A binder for this site on the [ribosomal protein bS18]-alanine N-acetyltransferase from Desulfovibrionaceae has to satisfy several kinds of chemistry at once. Acidic side chains sit beside aromatic rings on the target's strands, a helix mixes small alanines with polar groups, and the surrounding loops add tryptophan and tyrosine. Covering nonpolar surface is generally favorable, but covering a nearby polar group costs it its water, and the binder has to offer something in return.

The target sequence is: MSLPAGDTAPRRLTAGDAAAMQALEAACFSLPWSEEQCRAAFSQQAFVAYGLEEAGVLQGYISLYQAADELEVLNLAVLPVARRQGLGERLLRTALQEAEKTGINRALLEVRTGNAPAIALYEKCGFVRVGKRPRYYADTGEDALIYQCDLAPQD

The starting design is a 65-residue minibinder: QDIKFVKAEKLYEDNKIAVYKIYDEYGKAFEFTFLKDENGNLIVTKIEYSYKLTFEAFHYLVELQ

Here is the predicted structure of the unmutated complex.
């Protein structure tokens, strides 16, 4: 019996991954994207997603919208049972590194004020708060914090 | 998704753009402009709002079809 694939490097996702993405969405979010919405996202040329698998099972993914000289993080989902293993950080750093290679020089995202784990992750990865949208999330009345990371060219 | 959209009204459309007024479940309205490709498909752009919010609006419009 061979060992499970030891390659934990993130891979680029495609429309064929929509069902796996939906499963992560349902495990992570109260308003998950449907499978068809996950699939339809790939109709947008600027949409890019990376995933981390273990034994063929998607453990987490990150999605981005890359246009002009910037990207925006759309979703970052990690299975609850796989959390605290650094998967979110690996996904985010991979996305930023790959984007930097294509001429993207700025990353942006919006996050609820109450999402302390995500905020801590973003700050660890070099994001800084640059603004907010008051009472953006109607369900809770929370503000959306706006974070930005300036990307430097690789050598 | 962070916002649940429940209603959309098309305000304007030609062969290059479409403009929608979309409402969340609490009645807050958002106006989105989408560009269109040569086949008439909507393209998510950063005009009024972030890509993320505009993308969620796009997804709602896809769901209606």
């Amino acid at each position: 019996m061979s060992l499970p694939a030891g390659d934990t490097a993130p891979r680029r996702l495609t429309a064929g991954d929509a069902a796996a993405m939906q499963a992560l969405e349902a495990a992570c979010f109260s308003l998950p994207w449907s499978e068809e919405q996950c699939r339809a996202a790939f109709s947008q040329q600027a949409f890019v997603a990376y995933g981390l698998e273990e034994a063929g099972v998607l453990q987490g993914y990150i999605s981005l919208y890359q246009a002009a000289d910037e990207l925006e993080v759309l979703n970052l989902a990690v299975l609850p049972v796989a959390r605290r293993q650094g998967l979110g950080e690996r996904l985010l750093r991979t996305a930023l590194q790959e984007a930097e290679k294509t001429g993207i020089n700025r990353a942006l995202l919006e996050v609820r004020t109450g999402n302390a784990p995500a905020i801590a992750l973003y700050e660890k990865c070099g994001f800084v708060r640059v603004g907010k949208r008051p009472r953006y999330y109607a369900d809770t009345g929370e503000d959306a914090l706006i974070y930005q990371c300036d990307l430097a060219p690789q050598d | 998704q962070d916002i649940k959209f429940v209603k959309a009204e098309k305000l304007y459309e030609d062969n290059k753009i479409a403009v929608y007024k979309i409402y969340d479940e609490y009645g807050k309205a958002f106006e989105f402009t989408f560009l269109k490709d040569e086949n008439g498909n909507l393209i998510v752009t950063k005009i009024e709002y972030s890509y993320k919010l505009t993308f969620e609006a796009f997804h709602y419009l896809v769901e209606l079809q």

All structures and binding effects here come from computer modelling of the interface, with nothing measured. Each variant is compared with the parent, meaning the best design up to that point.

## F58N

In the binder's helix, F58 rests against the target's Q44. The F58N variant is built from the starting design, and it is predicted to be a far weaker binder.

It cannot be placed on the target with confidence, so its contacts are unknown. A small, polar asparagine probably cannot replace the broad surface of the ring. The starting design remains the parent.

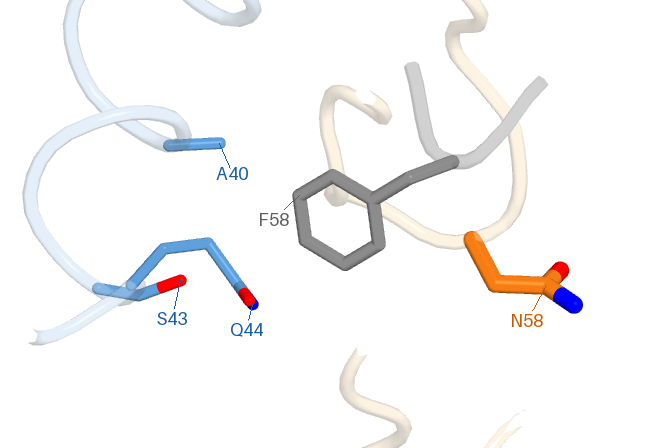
F58N is laid onto the parent's pose near target A40, S43 and Q44, with the old side chain gray, the new one orange and target residues blue. Here and below, any dashes link polar atoms that lie close in one sampled model; the discussion ignores those that don't recur across predictions.

## F58W

The same phenylalanine, lying against target Q44, now becomes tryptophan. F58W appears beneficial to predicted binding.

The larger ring keeps Q44 and also reaches target A40 and A41, and covering those small nonpolar side chains plausibly explains the gain. Elsewhere, binder K46 gains a salt bridge to target E72, binder S50 loses its hydrogen bond to that glutamate, and binder E63 gains one to target S34. This variant becomes the parent.

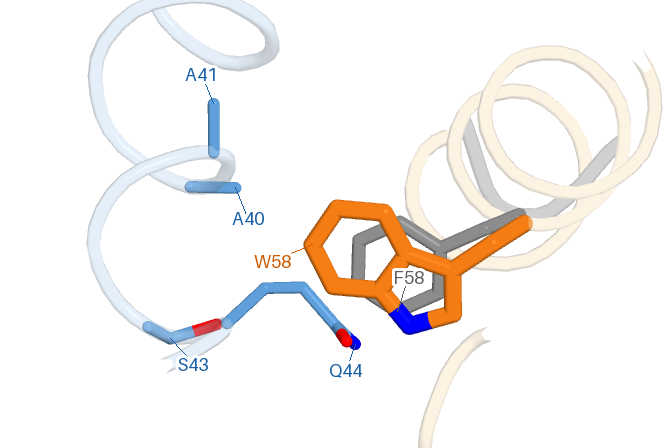
F58W is shown beside target A40, A41, S43 and Q44.

## Y51K

Binder Y51, in the helix, lies against target Y65, A67, E70 and E72, and its backbone hydrogen-bonds to E72. The binder is changed by Y51K, and what follows is a large predicted impairment.

No reliable bound structure emerges. Although lysine complements the glutamates in charge, this spot seems to need the tyrosine's flat ring. Y51 stays.

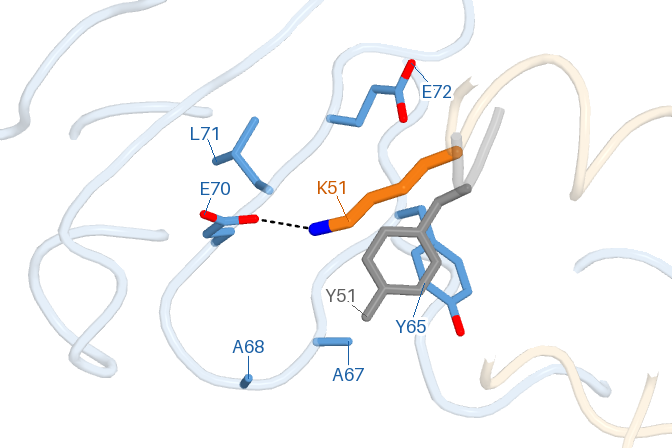
Y51K is shown with target residues including Y65, A67, E70 and E72.

## K4I

K4, in the binder's N-terminal loop, touches target L31. Built from the parent, the K4I variant is modelled as the weaker binder.

Isoleucine still touches L31, so the contacts do not explain the loss. Pairing two hydrophobic residues is no guarantee of a gain, and the parent keeps its lysine.

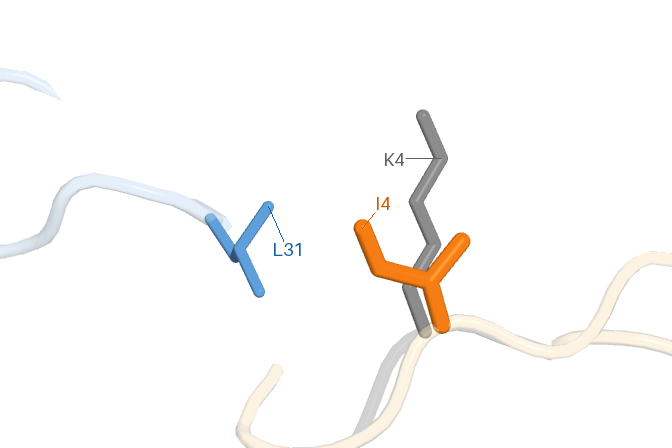
K4I is shown next to target L31.

## E63H

Near the end of the binder's helix, E63 hydrogen-bonds to target S34 and leans on Q37. In the model, E63H appears detrimental to binding.

Histidine loses the bond and only grazes Q37. A flexible carboxylate is probably better placed to accept a hydrogen bond from the serine, and E63 is retained.

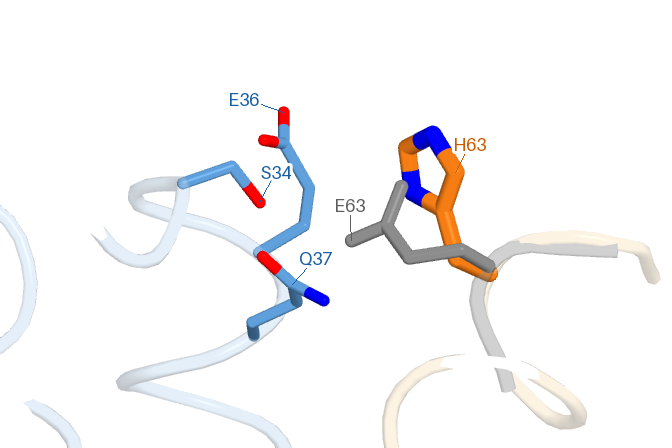
E63H is shown with target S34, E36 and Q37.

## K28I

K28 sits on a binder strand and only brushes target Y136. Changing it by K28I impairs computed binding.

Isoleucine makes no lasting contact with the target. So little contact is lost that the cause is unclear, though this edge position may simply suit a polar side chain. The mutation is dropped.

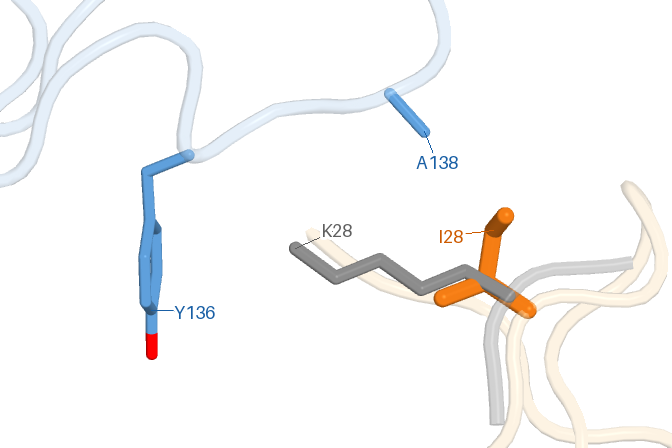
K28I is shown near target Y136 and A138.

## L53V

L53, in the binder's helix, sits against target Y136. The L53V variant is predicted to bind neither more strongly nor more weakly than the parent.

Valine keeps the Y136 contact, which suggests that a shorter hydrophobic side chain is enough here. With no clear gain, leucine stays.

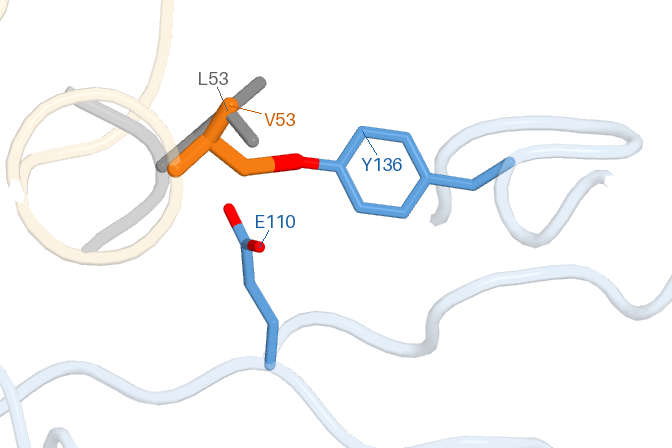
L53V is shown with target E110 and Y136.

## K46E

From a binder loop, K46 forms salt bridges with target E70 and E72. K46E appears harmful to predicted binding.

The new glutamate puts a negative charge beside both carboxylates. Trading attraction for repulsion is the likely cause, and the parent is unchanged.

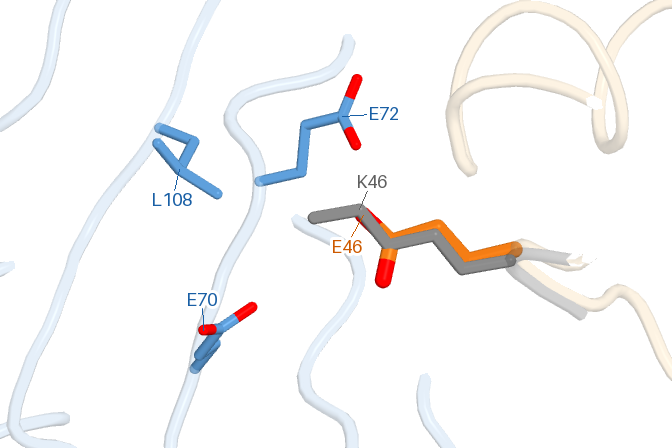
K46E is shown with target E70, E72 and L108.

## F55M

Binder F55 projects from the helix into a largely hydrophobic pocket formed by target W33, A41, Q44, F47, Y65 and L74. The binder is changed by F55M, and modelled binding is enhanced.

Methionine touches only W33, Q44 and Y65, so broader contact is not the explanation. Its flexible, nonpolar chain may let the helix settle more comfortably. Binder Q1 and E56 gain hydrogen bonds to target W33, while binder K46 and E63 lose their links to target E72 and S34, respectively. The parent now carries F55M+F58W.

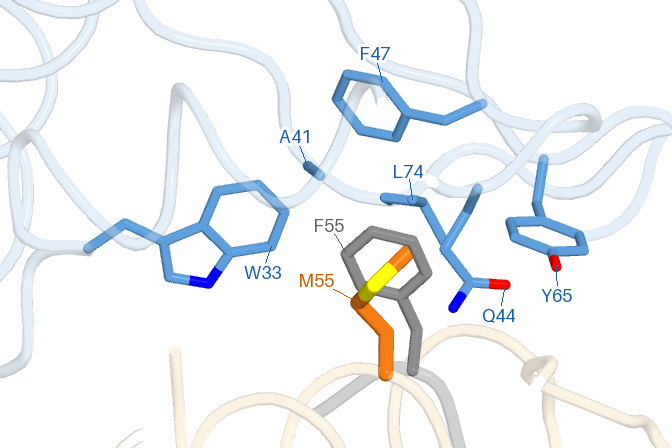
F55M is shown among target W33, A41, Q44, F47, Y65 and L74.

## S50N

S50, in the loop just before the binder's helix, hydrogen-bonds to target E110. The S50N variant, built from the new parent, is computed to be much the weaker binder.

Asparagine keeps that bond, adds another to target Y136 and presses against E72 and E110, while binder Y51 loses touch with target A67. Despite the added contacts, the larger side chain may crowd this acidic spot and displace its neighbor. Serine stays.

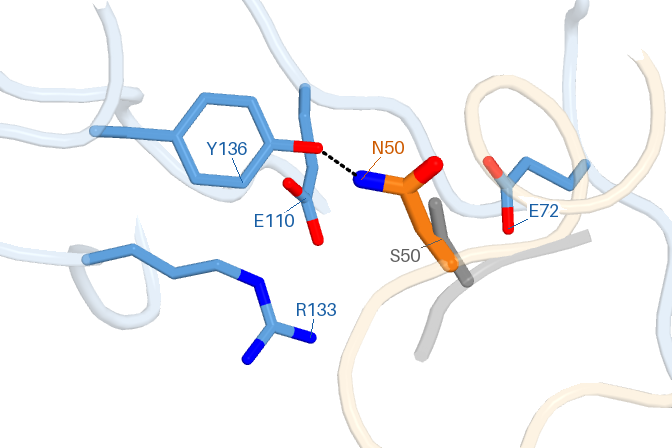
S50N is shown with target E72, E110, R133 and Y136.

## M55Q

Binder M55 nestles against target W33, Q44 and Y65. M55Q appears severely detrimental to predicted binding.

Glutamine still meets W33 and Y65 and now hydrogen-bonds to Q44, but the backbones of binder L42 and V44 lose their own bonds to Q44. Since glutamine and methionine are similar in size, polarity is the likely problem: the amide is costly to bury and may compete for Q44. M55 is kept.

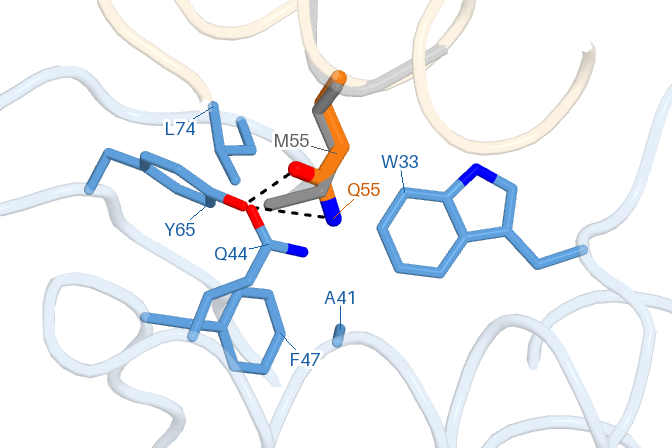
M55Q is shown among target residues including W33, Q44 and Y65.

## W58T

The ring of binder W58 covers target A40, A41 and Q44. With the change to W58T comes a predicted impairment of binding.

Threonine finds no stable partner, and binder L42 and M55 also lose their contacts with target Q44. The side chain is probably too short to span the gap, and tryptophan remains.

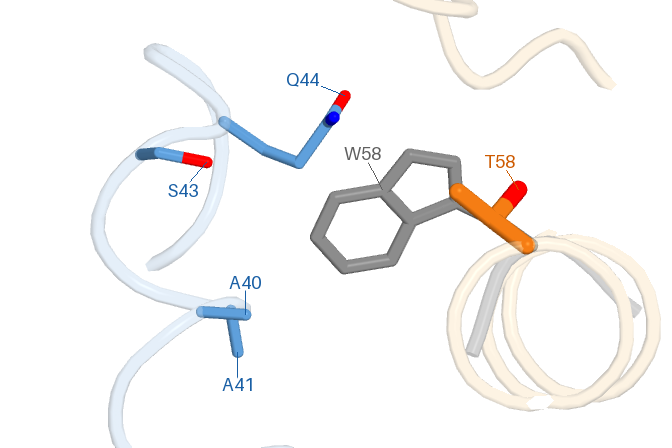
W58T is shown beside target A40, A41, S43 and Q44.

## S50H

Binder S50, with its hydrogen bond to target E110, is next replaced by histidine. The S50H variant is expected to bind far more weakly than the parent.

Histidine contacts target E72 and E110 but hydrogen-bonds only to E72, and the backbone of binder K52 loses its bond to that residue. As with asparagine, extra bulk seems to disturb the start of the helix. The variant is set aside.

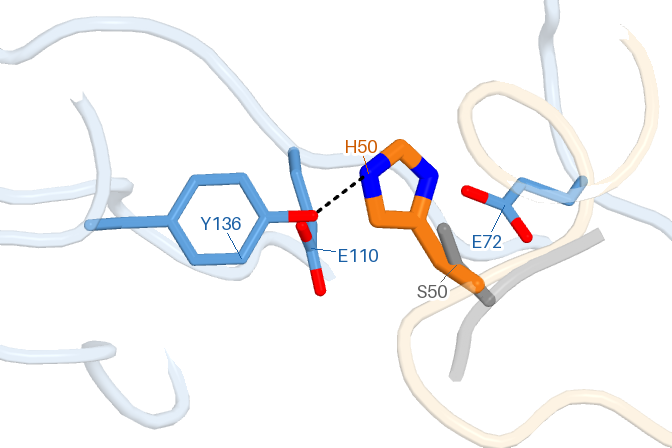
S50H is shown with target E72, E110 and Y136.

## H59L

H59, in the binder's helix, lies against target W33 and Q37 and hydrogen-bonds to the Q37 backbone. H59L appears beneficial to computed binding.

Leucine keeps both neighbors, and the hydrogen bond to Q37 now comes from the binder's backbone. A nonpolar side chain plausibly suits the W33 ring better. Among other shifts, binder M55 reaches target F47 and binder E63 regains target S34, while binder Q1 and E56 give up their hydrogen bonds to W33. H59L joins the parent.

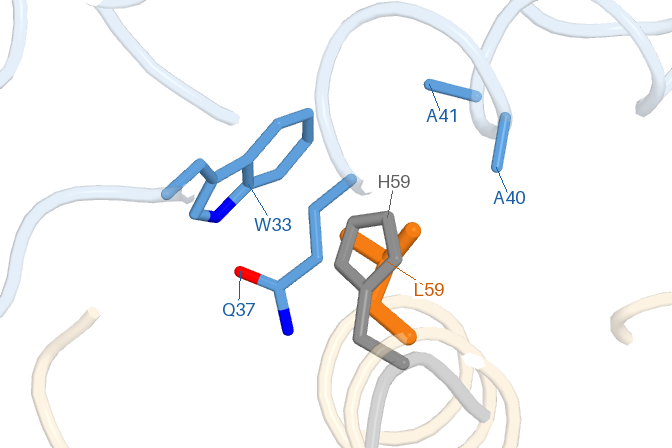
H59L is shown with target W33, Q37, A40 and A41.

## W58F

In this parent, binder W58 touches target A40 and Q44. W58F restores the starting residue, with no net effect on predicted binding.

Phenylalanine contacts only Q44, but binder L59 spreads onto target A40 and A41. Leucine may be covering the surface that earlier gave tryptophan its advantage, an example of how a mutation's value can depend on its neighbors. The parent keeps W58.

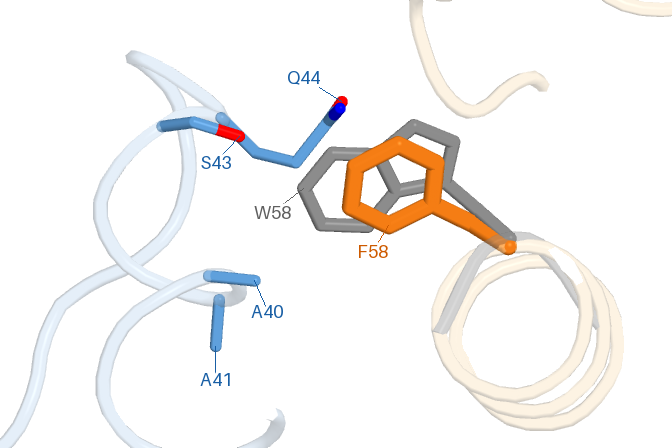
W58F is shown beside target A40, A41, S43 and Q44.

## I3Q

I3, in the binder's N-terminal loop, leans on target Y136. The I3Q variant is modelled as about as strong a binder as the parent.

Glutamine hydrogen-bonds to the Y136 backbone. Binder D2 also bonds to Y136, but it loses its salt bridge to target R112 and ends up near the like charge of E110. These gains and losses may cancel, and I3 stays.

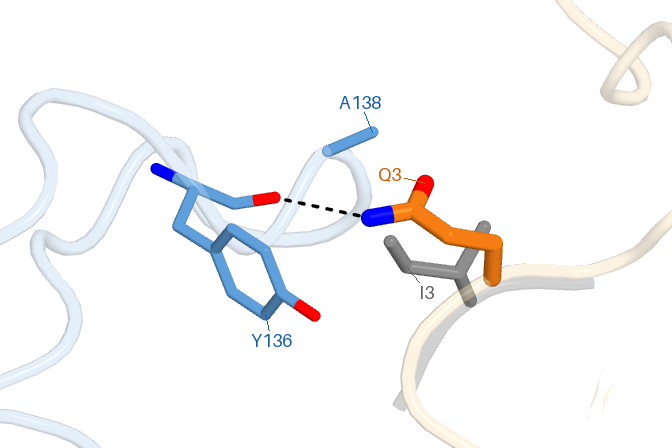
I3Q is shown near target Y136 and A138.

## W58Q

Binder W58, resting on target A40 and Q44, becomes glutamine. According to the prediction, W58Q is detrimental to binding.

Glutamine makes only glancing contact with Q44. Binder L59 again reaches target A40, but that apparently cannot make up for the lack of an aromatic ring at position 58. The mutation is not carried forward.

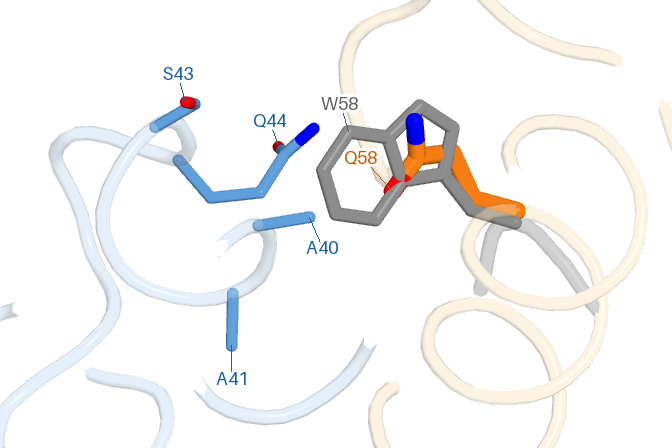
W58Q is shown beside target A40, A41, S43 and Q44.

## Y51T

Binder Y51 now contacts target Y65, A67 and E72, with its backbone still bonded to E72. The binder is changed by Y51T, and predicted binding falls sharply.

As with lysine, the bound arrangement is too uncertain to read contacts from. Threonine retains a hydroxyl group but lacks the ring and its reach, which is probably what matters. Tyrosine is kept.

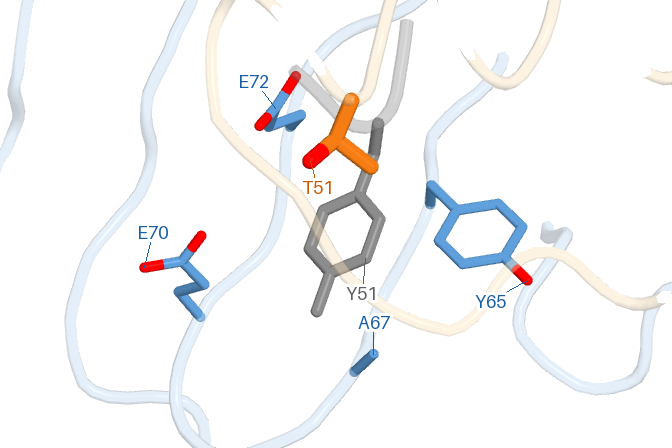
Y51T is laid onto the parent's pose near target Y65, A67, E70 and E72.

## M55R

Binder M55 is surrounded by target W33, A41, Q44, F47 and Y65. The M55R variant is predicted to be by far the weaker binder.

Arginine contacts F47, Y65 and L74, leaving the rest of the pocket, and binder V44 loses its backbone hydrogen bond to target Y65. A long, charged side chain is likely a poor match for these mostly nonpolar surroundings. Methionine stays.

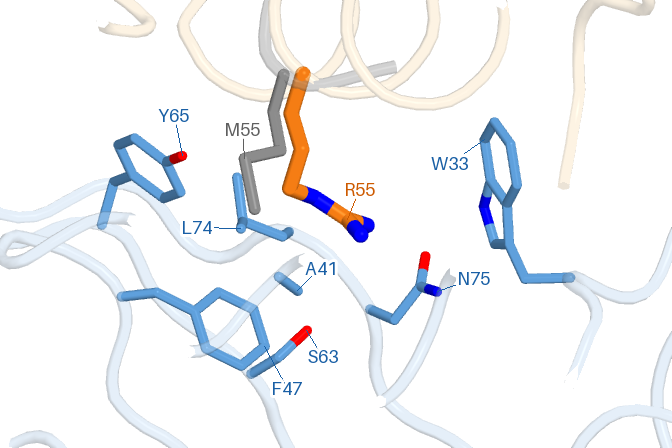
M55R is shown among target residues including W33, F47, Y65 and L74.

## The resulting design

The best design overall carries F55M+F58W+H59L. Its interface is modelled with confidence, and its predicted binding is far better than that of the starting design.

Its sequence is: QDIKFVKAEKLYEDNKIAVYKIYDEYGKAFEFTFLKDENGNLIVTKIEYSYKLTMEAWLYLVELQ

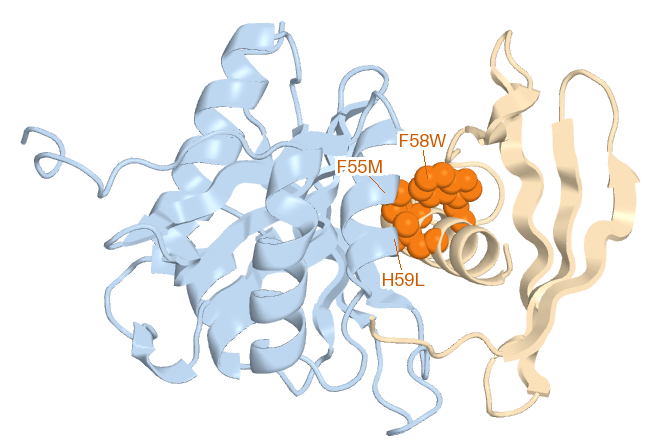
The whole final complex is shown with the target pale blue, the binder pale orange and the side chains that differ from the start as orange spheres.

## What this target wants

The predictions favor a binder helix with a largely nonpolar face, carried by positions 51, 55, 58 and 59. Position 51 does best with tyrosine against target Y65, A67 and E72. Position 55 prefers flexible, nonpolar methionine in the pocket around target W33, F47 and Y65. Position 58 needs an aromatic ring over target Q44, with tryptophan and phenylalanine about equal once M55 and L59 are present. At 59, leucine is favored over histidine beside target W33 and Q37.

Around that face, the predictions favor well-matched polar groups: lysine at 46 for target E70 and E72, a small serine at 50 for target E110, and glutamate at 63 for target S34. Binder positions 4 and 28 prefer lysine to isoleucine for reasons the contacts leave open, while 3 tolerates glutamine and 53 tolerates valine.

The largest predicted penalties come from removing the ring at 51, enlarging 50, putting a polar or charged side chain at 55, or placing asparagine at 58. Threonine or glutamine at 58 and a negative charge at 46 are also best avoided.